# Designing a minibinder for UPF0102 protein EPO16_03435

The target is UPF0102 protein EPO16_03435, from Chloroflexota.

Target sequence: MCTCPGGILPGVRARWKDHRVTERSQLLGAAGERIASRYLEQHGYEVVERNVRRLEGEIDLVALKGDTLVFVEVKLRTSRKMGAAVQQISAIKGAKLRALAEAYAADHPEYPANCRVDLVAIELTVGGDVGQLNHIENAIEG

Starting binder sequence: QNLEELTLEFAFDFLEAFEEQMGDSEESQEMWEVLSDFLEENIRKGIKISINDLFDVMDEYAEEQ

This is the structural model for those sequences.
């Protein structure tokens, strides 16, 4: 139970290391949502709300484009030579997002009635650069 | 789309996310300053920055604690 007196505190370092992976994922996710929001605004969207949380789930971004209320899922992934780009939202996740979108729209009659669910997929290279950012309109599978 | 500009924007968005999520502890504030100084110095010197550079800086700071 003794730590070695050699100047390194294994318990402290091990505890810090165990938590660093979770913190990095959370920071990357939050940064991904911020860059997705900026990208959308540069492309004519008005982001009106972020991180909408309800009992049924969460909406990453809510935006306006013309006569359309757009609900955006943001996915950040690191490229590991697997090559699979995220191109769609699964039917199960999509059904949940549509239900959340309908509830949100009912609470906001000032927004357009036309609704859409989109995906912003961000890929980081192994080197840590943004390798790709894709905005996929109407991204629900099926 | 300029992927280098997006990477730099992502790096700053990461720093803002760090400020929002990591709290007000002295350690978190010092880490934020180290990351901010790293970004500013490399930009001033024209040195390309990646997300992995930010993680390396965080790791070095943590090893000094």
């Amino acid at each position: 139970m003794c730590t070695c007196p050699g100047g390194i505190l294994p318990g402290v370092r091990a505890r810090w290391k165990d938590h660093r992976v979770t913190e990095r994922s959370q920071l990357l996710g939050a940064a991904g949502e911020r860059i997705a929001s900026r990208y959308l605004e540069q492309h004519g969207y008005e982001v009106v709300e972020r991180n909408v949380r309800r009992l049924e789930g969460e909406i990453d971004l809510v935006a306006l484009k013309g006569d359309t209320l757009v609900f955006v899922e943001v996915k950040l992934r690191t490229s590991r030579k697997m090559g699979a780009a995220v191109q769609q939202i699964s039917a199960i996740k999509g059904a949940k997002l549509r239900a959340l979108a309908e509830a949100y729209a009912a609470d906001h009659p000032e927004y357009p009635a036309n609704c859409r669910v989109d995906l912003v997929a961000i890929e980081l290279t192994v080197g840590g650069d943004v390798g790709q950012l894709n905005h996929i309109e109407n991204a629900i599978e099926g | 789309q300029n992927l280098e500009e997006l990477t730099l924007e992502f790096a700053f968005d990461f720093l803002e996310a760090f400020e929002e999520q990591m709290g007000d502890s002295e350690e978190s504030q010092e880490m934020w300053e180290v990351l901010s100084d790293f970004l500013e110095e490399n930009i001033r010197k024209g040195i390309k920055i990646s997300i992995n550079d930010l993680f390396d800086v965080m790791d070095e700071y943590a090893e000094e604690q």

Every structure and binding outcome here is a computed estimate, not a measurement.

## The target's R34 and L27

Does D13E/I51V/E63D give the target a stronger partner than the starting design? Yes, a far stronger one is predicted, and it becomes the current lead.

In the binder's first helix, D13 forms a salt bridge with target R38, while the longer E13 bridges to R34 as well. In the third helix, V51 keeps the backbone hydrogen bond to target G128 and now rests against L28. D63 pairs with target R20, whereas E63 has no lasting partner. Better charge pairing may contribute, but the substitutions arrive together, so none can claim the gain.

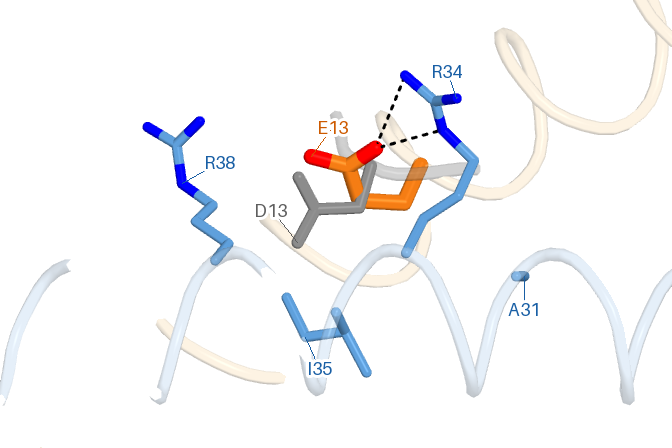
D13E beside target A31, R34, I35 and R38, with the old side chain gray, the new one orange and target residues blue. Throughout, dashed lines are the polar contacts of just the one model drawn; the discussion ignores those that don't recur across predictions.

Would dropping F18N from the panel mean missing a better binder? No, predicted binding falls sharply.

F18, in the binder's first helix, lies against target L27. With asparagine there, no reliable binding arrangement emerges. A polar amide is probably a poor neighbor for leucine, which cannot replace the hydrogen bonds it would make with water.

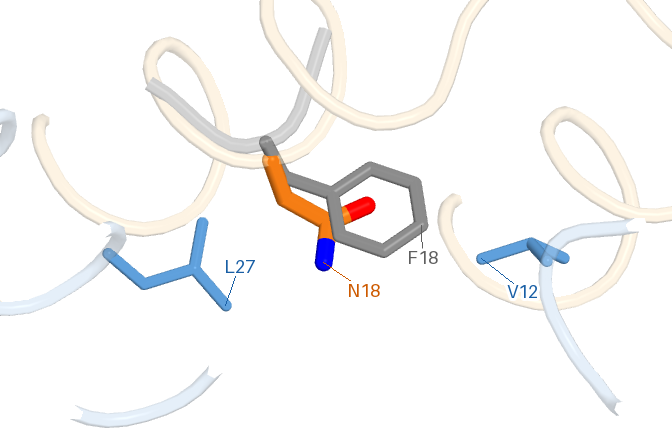
F18N near target V12 and L27.

Does F10P/E13D leave binding better or worse than in the current lead? Far worse, by prediction.

In the lead's first helix, F10 nestles among target A31, G32, I35, L76, L124 and V130, while E13 pairs with target R34 and R38. The candidate cannot be placed with confidence. Proline removes the aromatic ring and tends to break helices, making it the likelier culprit, though the shorter acid may also cost something.

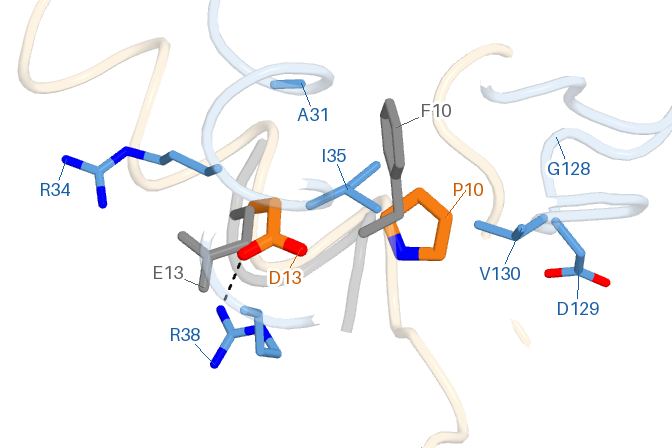
F10P/E13D with target A31, R34, I35, R38 and V130.

## Around the target's V12 and W16

Might E16G/Y61W offer the target a stronger partner? Yes, the modelled binding improves, and both substitutions carry forward.

Binder E16 leans on target R34, which glycine only grazes. In the third helix, Y61 has no consistent target contact, but W61 lies against target V12 and R13, with a backbone hydrogen bond to R13. Binder E30 also gains a salt bridge to that arginine. The larger ring plausibly extends the interface, although its effect is not separated from the glycine's.

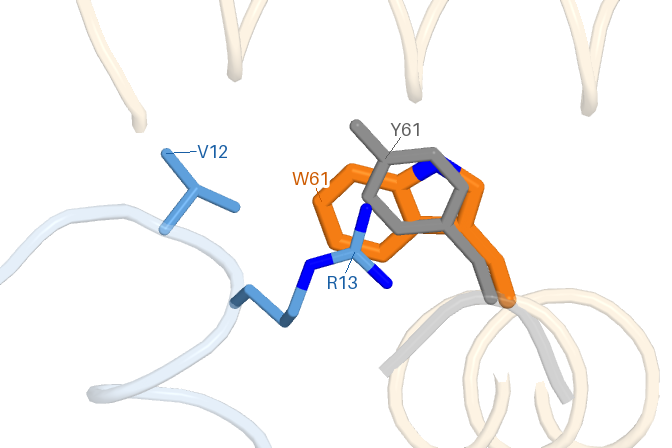
Y61W beside target V12 and R13.

Suppose we leave M22F off the panel: do we miss a better binder? No, binding is expected to decline.

M22, near the end of the binder's first helix, touches target V12, E23 and L27. Phenylalanine exchanges L27 for R15. Binder Q21 gains hydrogen bonds to target E23, but leaves A30, while binder F18 also loses target L27. The rigid ring may fit this corner less easily than flexible methionine.

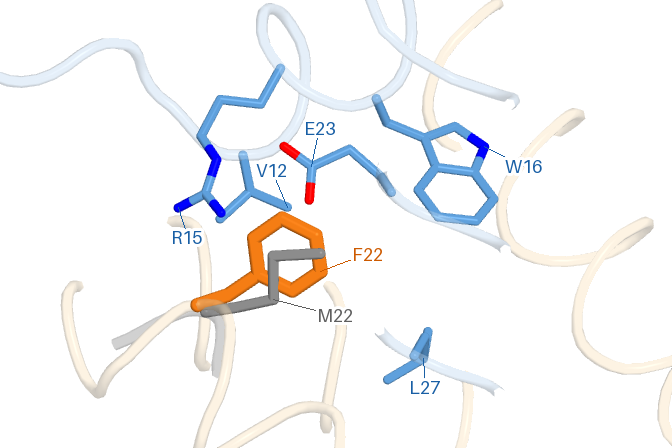
M22F among target V12, R15, W16, E23 and L27.

Is binding better or worse with E9I/M22F? Worse, according to the prediction.

In the first helix, isoleucine keeps E9's contact with target R38 but cannot form its salt bridge. Binder F22 reaches target R15 and W16, yet both it and binder F18 end up away from target L27. Either the missing charge or the rearranged packing could be responsible.

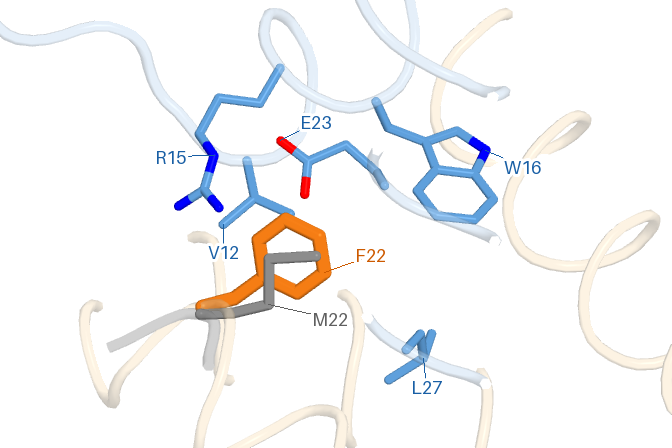
M22F with target V12, R15, W16, E23 and L27.

Would T7I/F14W/D59L make a stronger partner than the current lead? No, a much weaker one is predicted.

In the lead, T7 hydrogen-bonds to the backbone of target V130, and F14 rests on target L27. From the third helix, D59 hydrogen-bonds to target W16 and forms salt bridges with R20 and R24. The candidate has no convincing bound position. It strips out those polar groups and enlarges a ring at the interface, and any of these changes might do the damage.

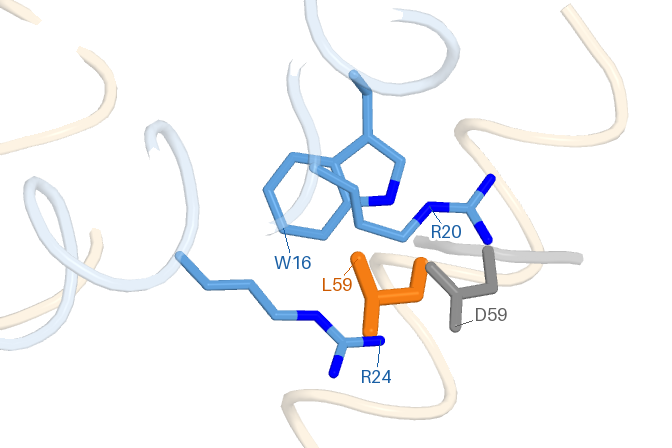
D59L, overlaid on the earlier design's pose, with target W16, R20 and R24.

## Charges and packing along the binder's first helix

If we discard E9I on its own, do we lose a better binder? No, its computed binding is weaker.

Binder I9 again touches target R38 without a salt bridge, and binder L6 loses target L133. This time the substitution is isolated, which suggests that the glutamate's negative charge offers something that simple contact with the arginine does not.

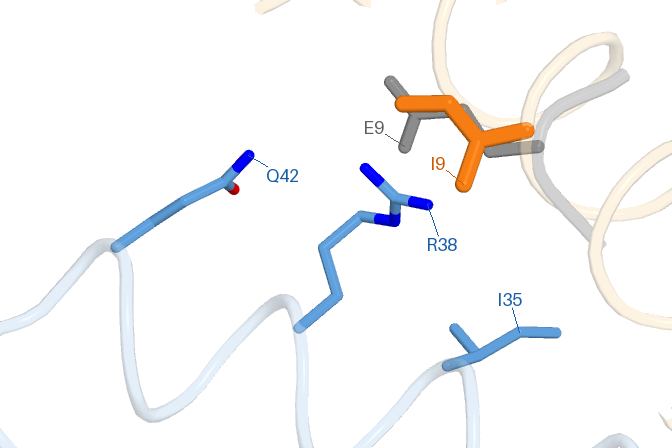
E9I near target I35, R38 and Q42.

Does E20I/E27D move binding up or down? Down, in the prediction.

Binder E20 forms a salt bridge with target R34, which isoleucine scarcely reaches. In the second helix, D27 preserves E27's hydrogen bonds to the backbone of target V12 and R13 and adds packing against V12. The lost salt bridge therefore seems the likelier cause.

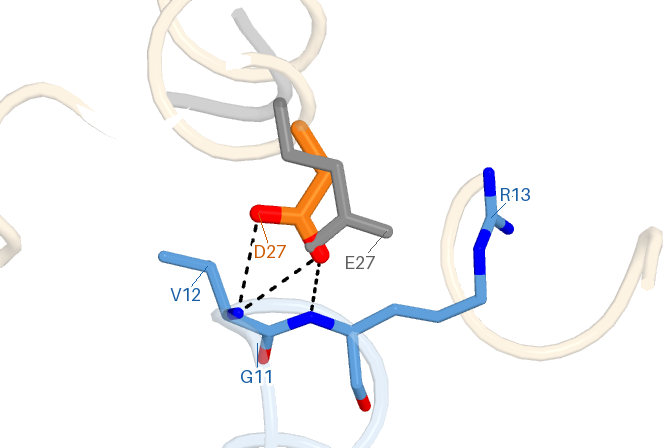
E27D beside target G11, V12 and R13.

Does the target find a stronger partner in T7K/F10L? No, the modelled partner is far weaker.

Binder K7 gains a salt bridge with target D129 but gives up threonine's hydrogen bond to the V130 backbone. Binder L10 still touches target A31, I35 and V130, but misses L28, G32 and L76, which phenylalanine reaches. The new charge pair apparently cannot make up for the lost bond and emptier pocket.

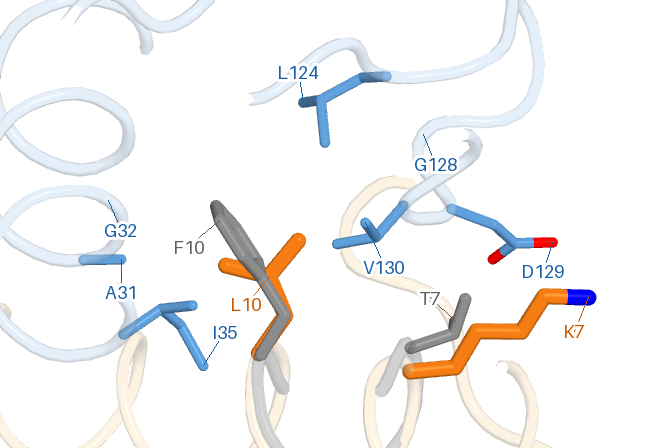
T7K/F10L with target A31, G32, I35, D129 and V130.

Would passing over F18I cost us a better binder? No, it is predicted to bind about the same, so the lead stands.

Binder I18 keeps target L27 and lets go of V12. Nearby, binder F14 gains target L28 and A31, while binder T7 loses target D129. Given the earlier asparagine result, this position seems to need a nonpolar side chain, though not necessarily a ring.

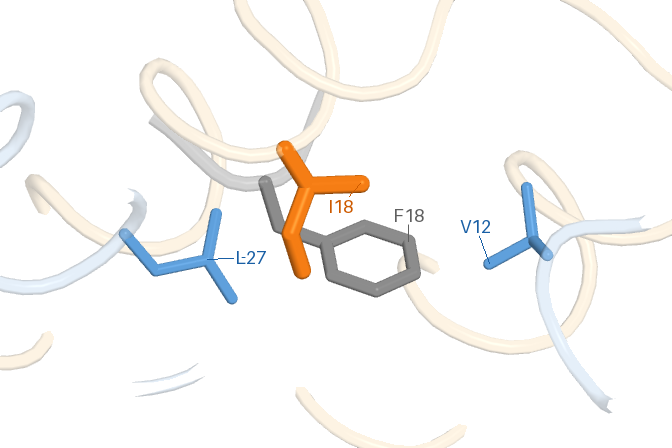
F18I near target V12 and L27.

Is the binder better or worse off with Q1M/E13K? Its predicted binding is far worse.

At the binder's tip, M1 settles against target Q42, which Q1 only brushes. K13 still lies along the target helix, but forfeits the glutamate's salt bridges to R34 and R38 and brings a positive charge close to R38. That reversal probably outweighs the added packing.

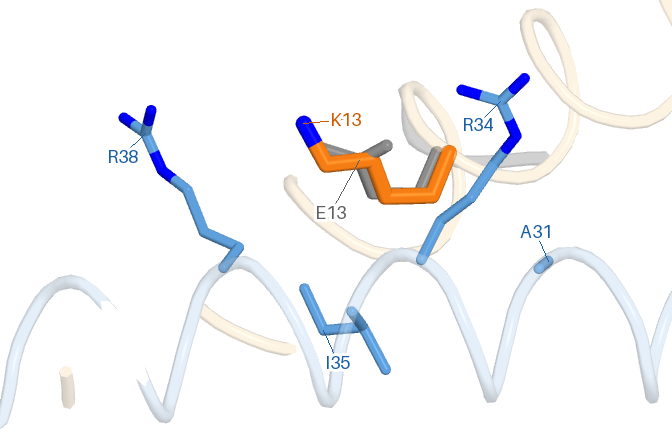
E13K facing target A31, R34, I35 and R38.

## The rim and the patch around target L27

Can S28A/I49V give the target a stronger partner? Yes, stronger binding is predicted, and this candidate becomes the current lead.

Binder position 28, in the second helix, only skims target V12 as either serine or alanine. Loop position 49 has no persistent target contact before or after. Binder E27 gains packing and a salt bridge with target R13, but the substituted residues' own contacts do not explain the improvement.

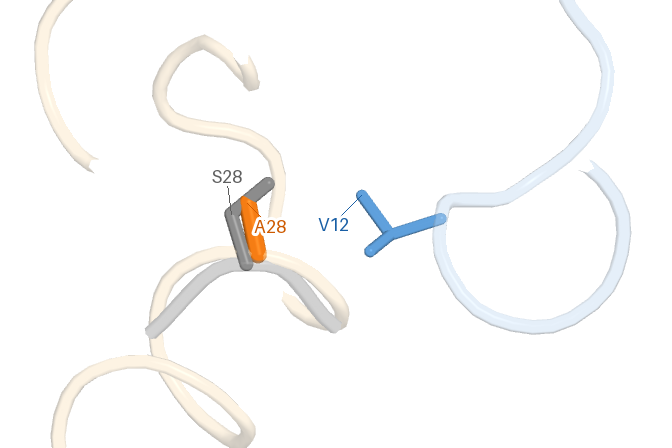
S28A near target V12.

Would setting aside Q21Y/E27D/V51Y mean overlooking a better binder? No, computed binding drops steeply.

Binder Y21 trades target A30 for E23 and Q26, and binder D27 lacks E27's salt bridge to target R13. In the third helix, Y51 keeps valine's contacts and adds target L124 and T125. Meanwhile, binder E9 loses its salt bridge to target R38, and binder E20 its packing against target R34. The bulky tyrosines may win their new contacts by disturbing more useful ones.

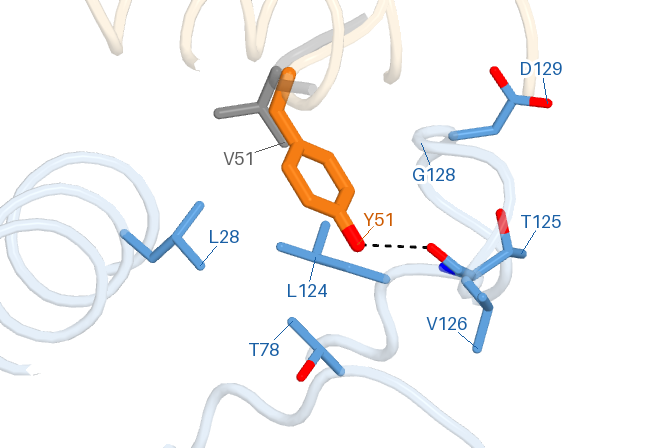
V51Y among target L28, L124, T125 and G128.

Does E9S/A17M strengthen or weaken binding? It is predicted to weaken it greatly.

Serine removes the binder's salt bridge from position 9 to target R38. Farther along the first helix, A17 sits against target A30 and A31, whereas methionine also spreads onto L27 and R34. Binder F18 and E20 lose their packing on those same residues. The longer side chain may crowd a close approach between helices, compounding the lost charge.

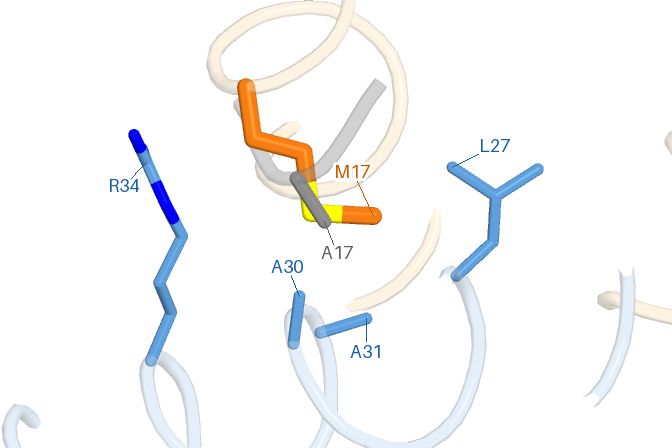
A17M against target L27, A30, A31 and R34.

Is F14E/M58Q a stronger partner for the target than the current lead? No, it is expected to be far weaker.

Binder F14 and M58, from the first and third helices, converge on target L27, and M58 also touches target W16. Making both polar leaves no dependable model of the complex. The pair probably disrupts a hydrophobic patch, and perhaps the binder's own core.

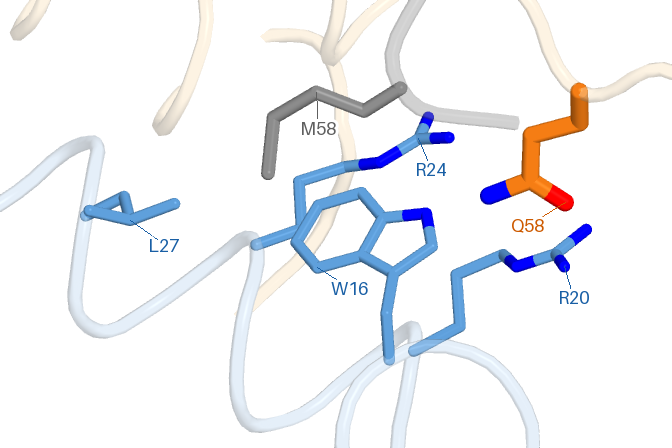
M58Q, overlaid on the earlier design's pose, with target W16, R20, R24 and L27.

If M22F/D63E comes off the panel, does a better binder go with it? No, predicted binding is about equal, and the lead is unchanged.

Binder F22 again swaps target L27 for R15, while binder E63 retains the aspartate's salt bridge to target R20. M22F alone is unfavorable in an earlier lead, so D63E or the intervening substitutions may offset it. The contacts do not settle which.

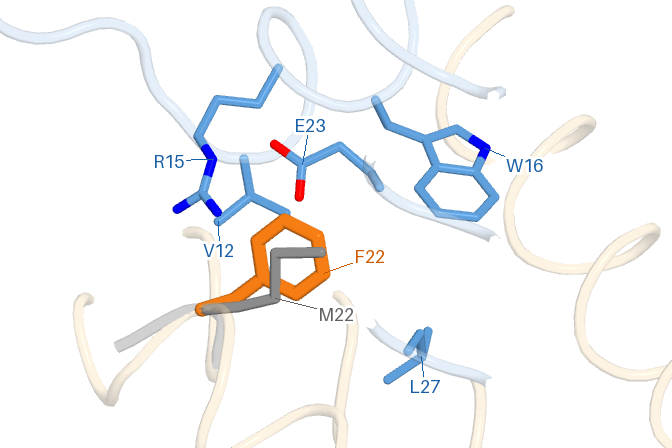
M22F beside target V12, R15, W16, E23 and L27.

Does F18V leave binding better or worse than in the current lead? Better, by prediction, and the substitution is kept.

Valine maintains the contact with target L27. Around it, binder F14 gains target A31, binder M22 gains target W16, and binder M31 gains target V12, although binder F10 loses target G32. A compact nonpolar residue may let its neighbors settle closer. That reading fits the poor result for polar asparagine and the neutral one for the somewhat larger isoleucine, both made in earlier leads.

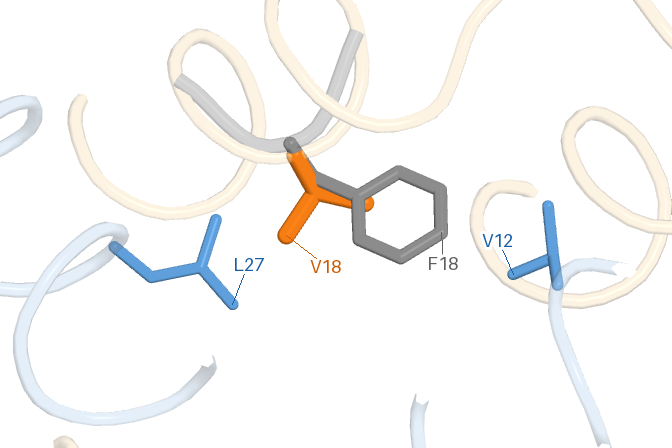
F18V near target V12 and L27.

## The interface as a whole

The F18V candidate is the best design overall, with a confidently modelled interface and far better predicted binding than the start. It carries D13E/E16G/F18V/S28A/I49V/I51V/Y61W/E63D.

Final binder sequence: QNLEELTLEFAFEFLGAVEEQMGDSEEAQEMWEVLSDFLEENIRKGIKVSVNDLFDVMDEWADEQ

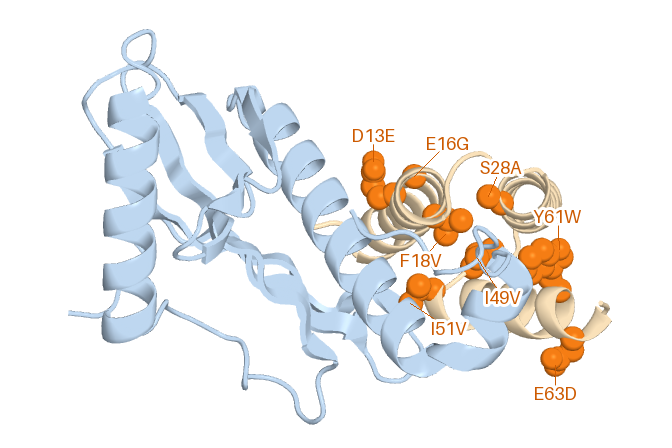
The final complex, with the target pale blue, the binder pale orange and side chains that differ from the start as orange spheres.

The predictions favor a binder with a nonpolar center bordered by acids. Binder F10 fills the pocket around target I35, L76 and V130, while binder F14, V18, M22 and M58 surround target L27. Compact side chains appear to suit positions 17 and 18. Glutamates at binder positions 9, 13 and 20 complement target R38 and R34, and binder D59 pairs with target R20 and R24.

At one edge, binder T7, S50, V51 and N52 hydrogen-bond to the target backbone between V126 and V130. At the other, the binder's acidic E27 and E30 and its large, nonpolar M31 and W61 engage the region around target V12 and R13.

The predictions disfavor removing the acid at position 9 or making position 18 polar, and give no advantage to phenylalanine at 22. With less certainty, because the substitutions come in groups, they also argue against proline or leucine at 10, a positive charge at 13, polar residues at 14 and 58, extra bulk at 17, 21 and 51, and the loss of T7, E20 or D59. New contacts look most promising when they leave the central packing and charge pairs in place.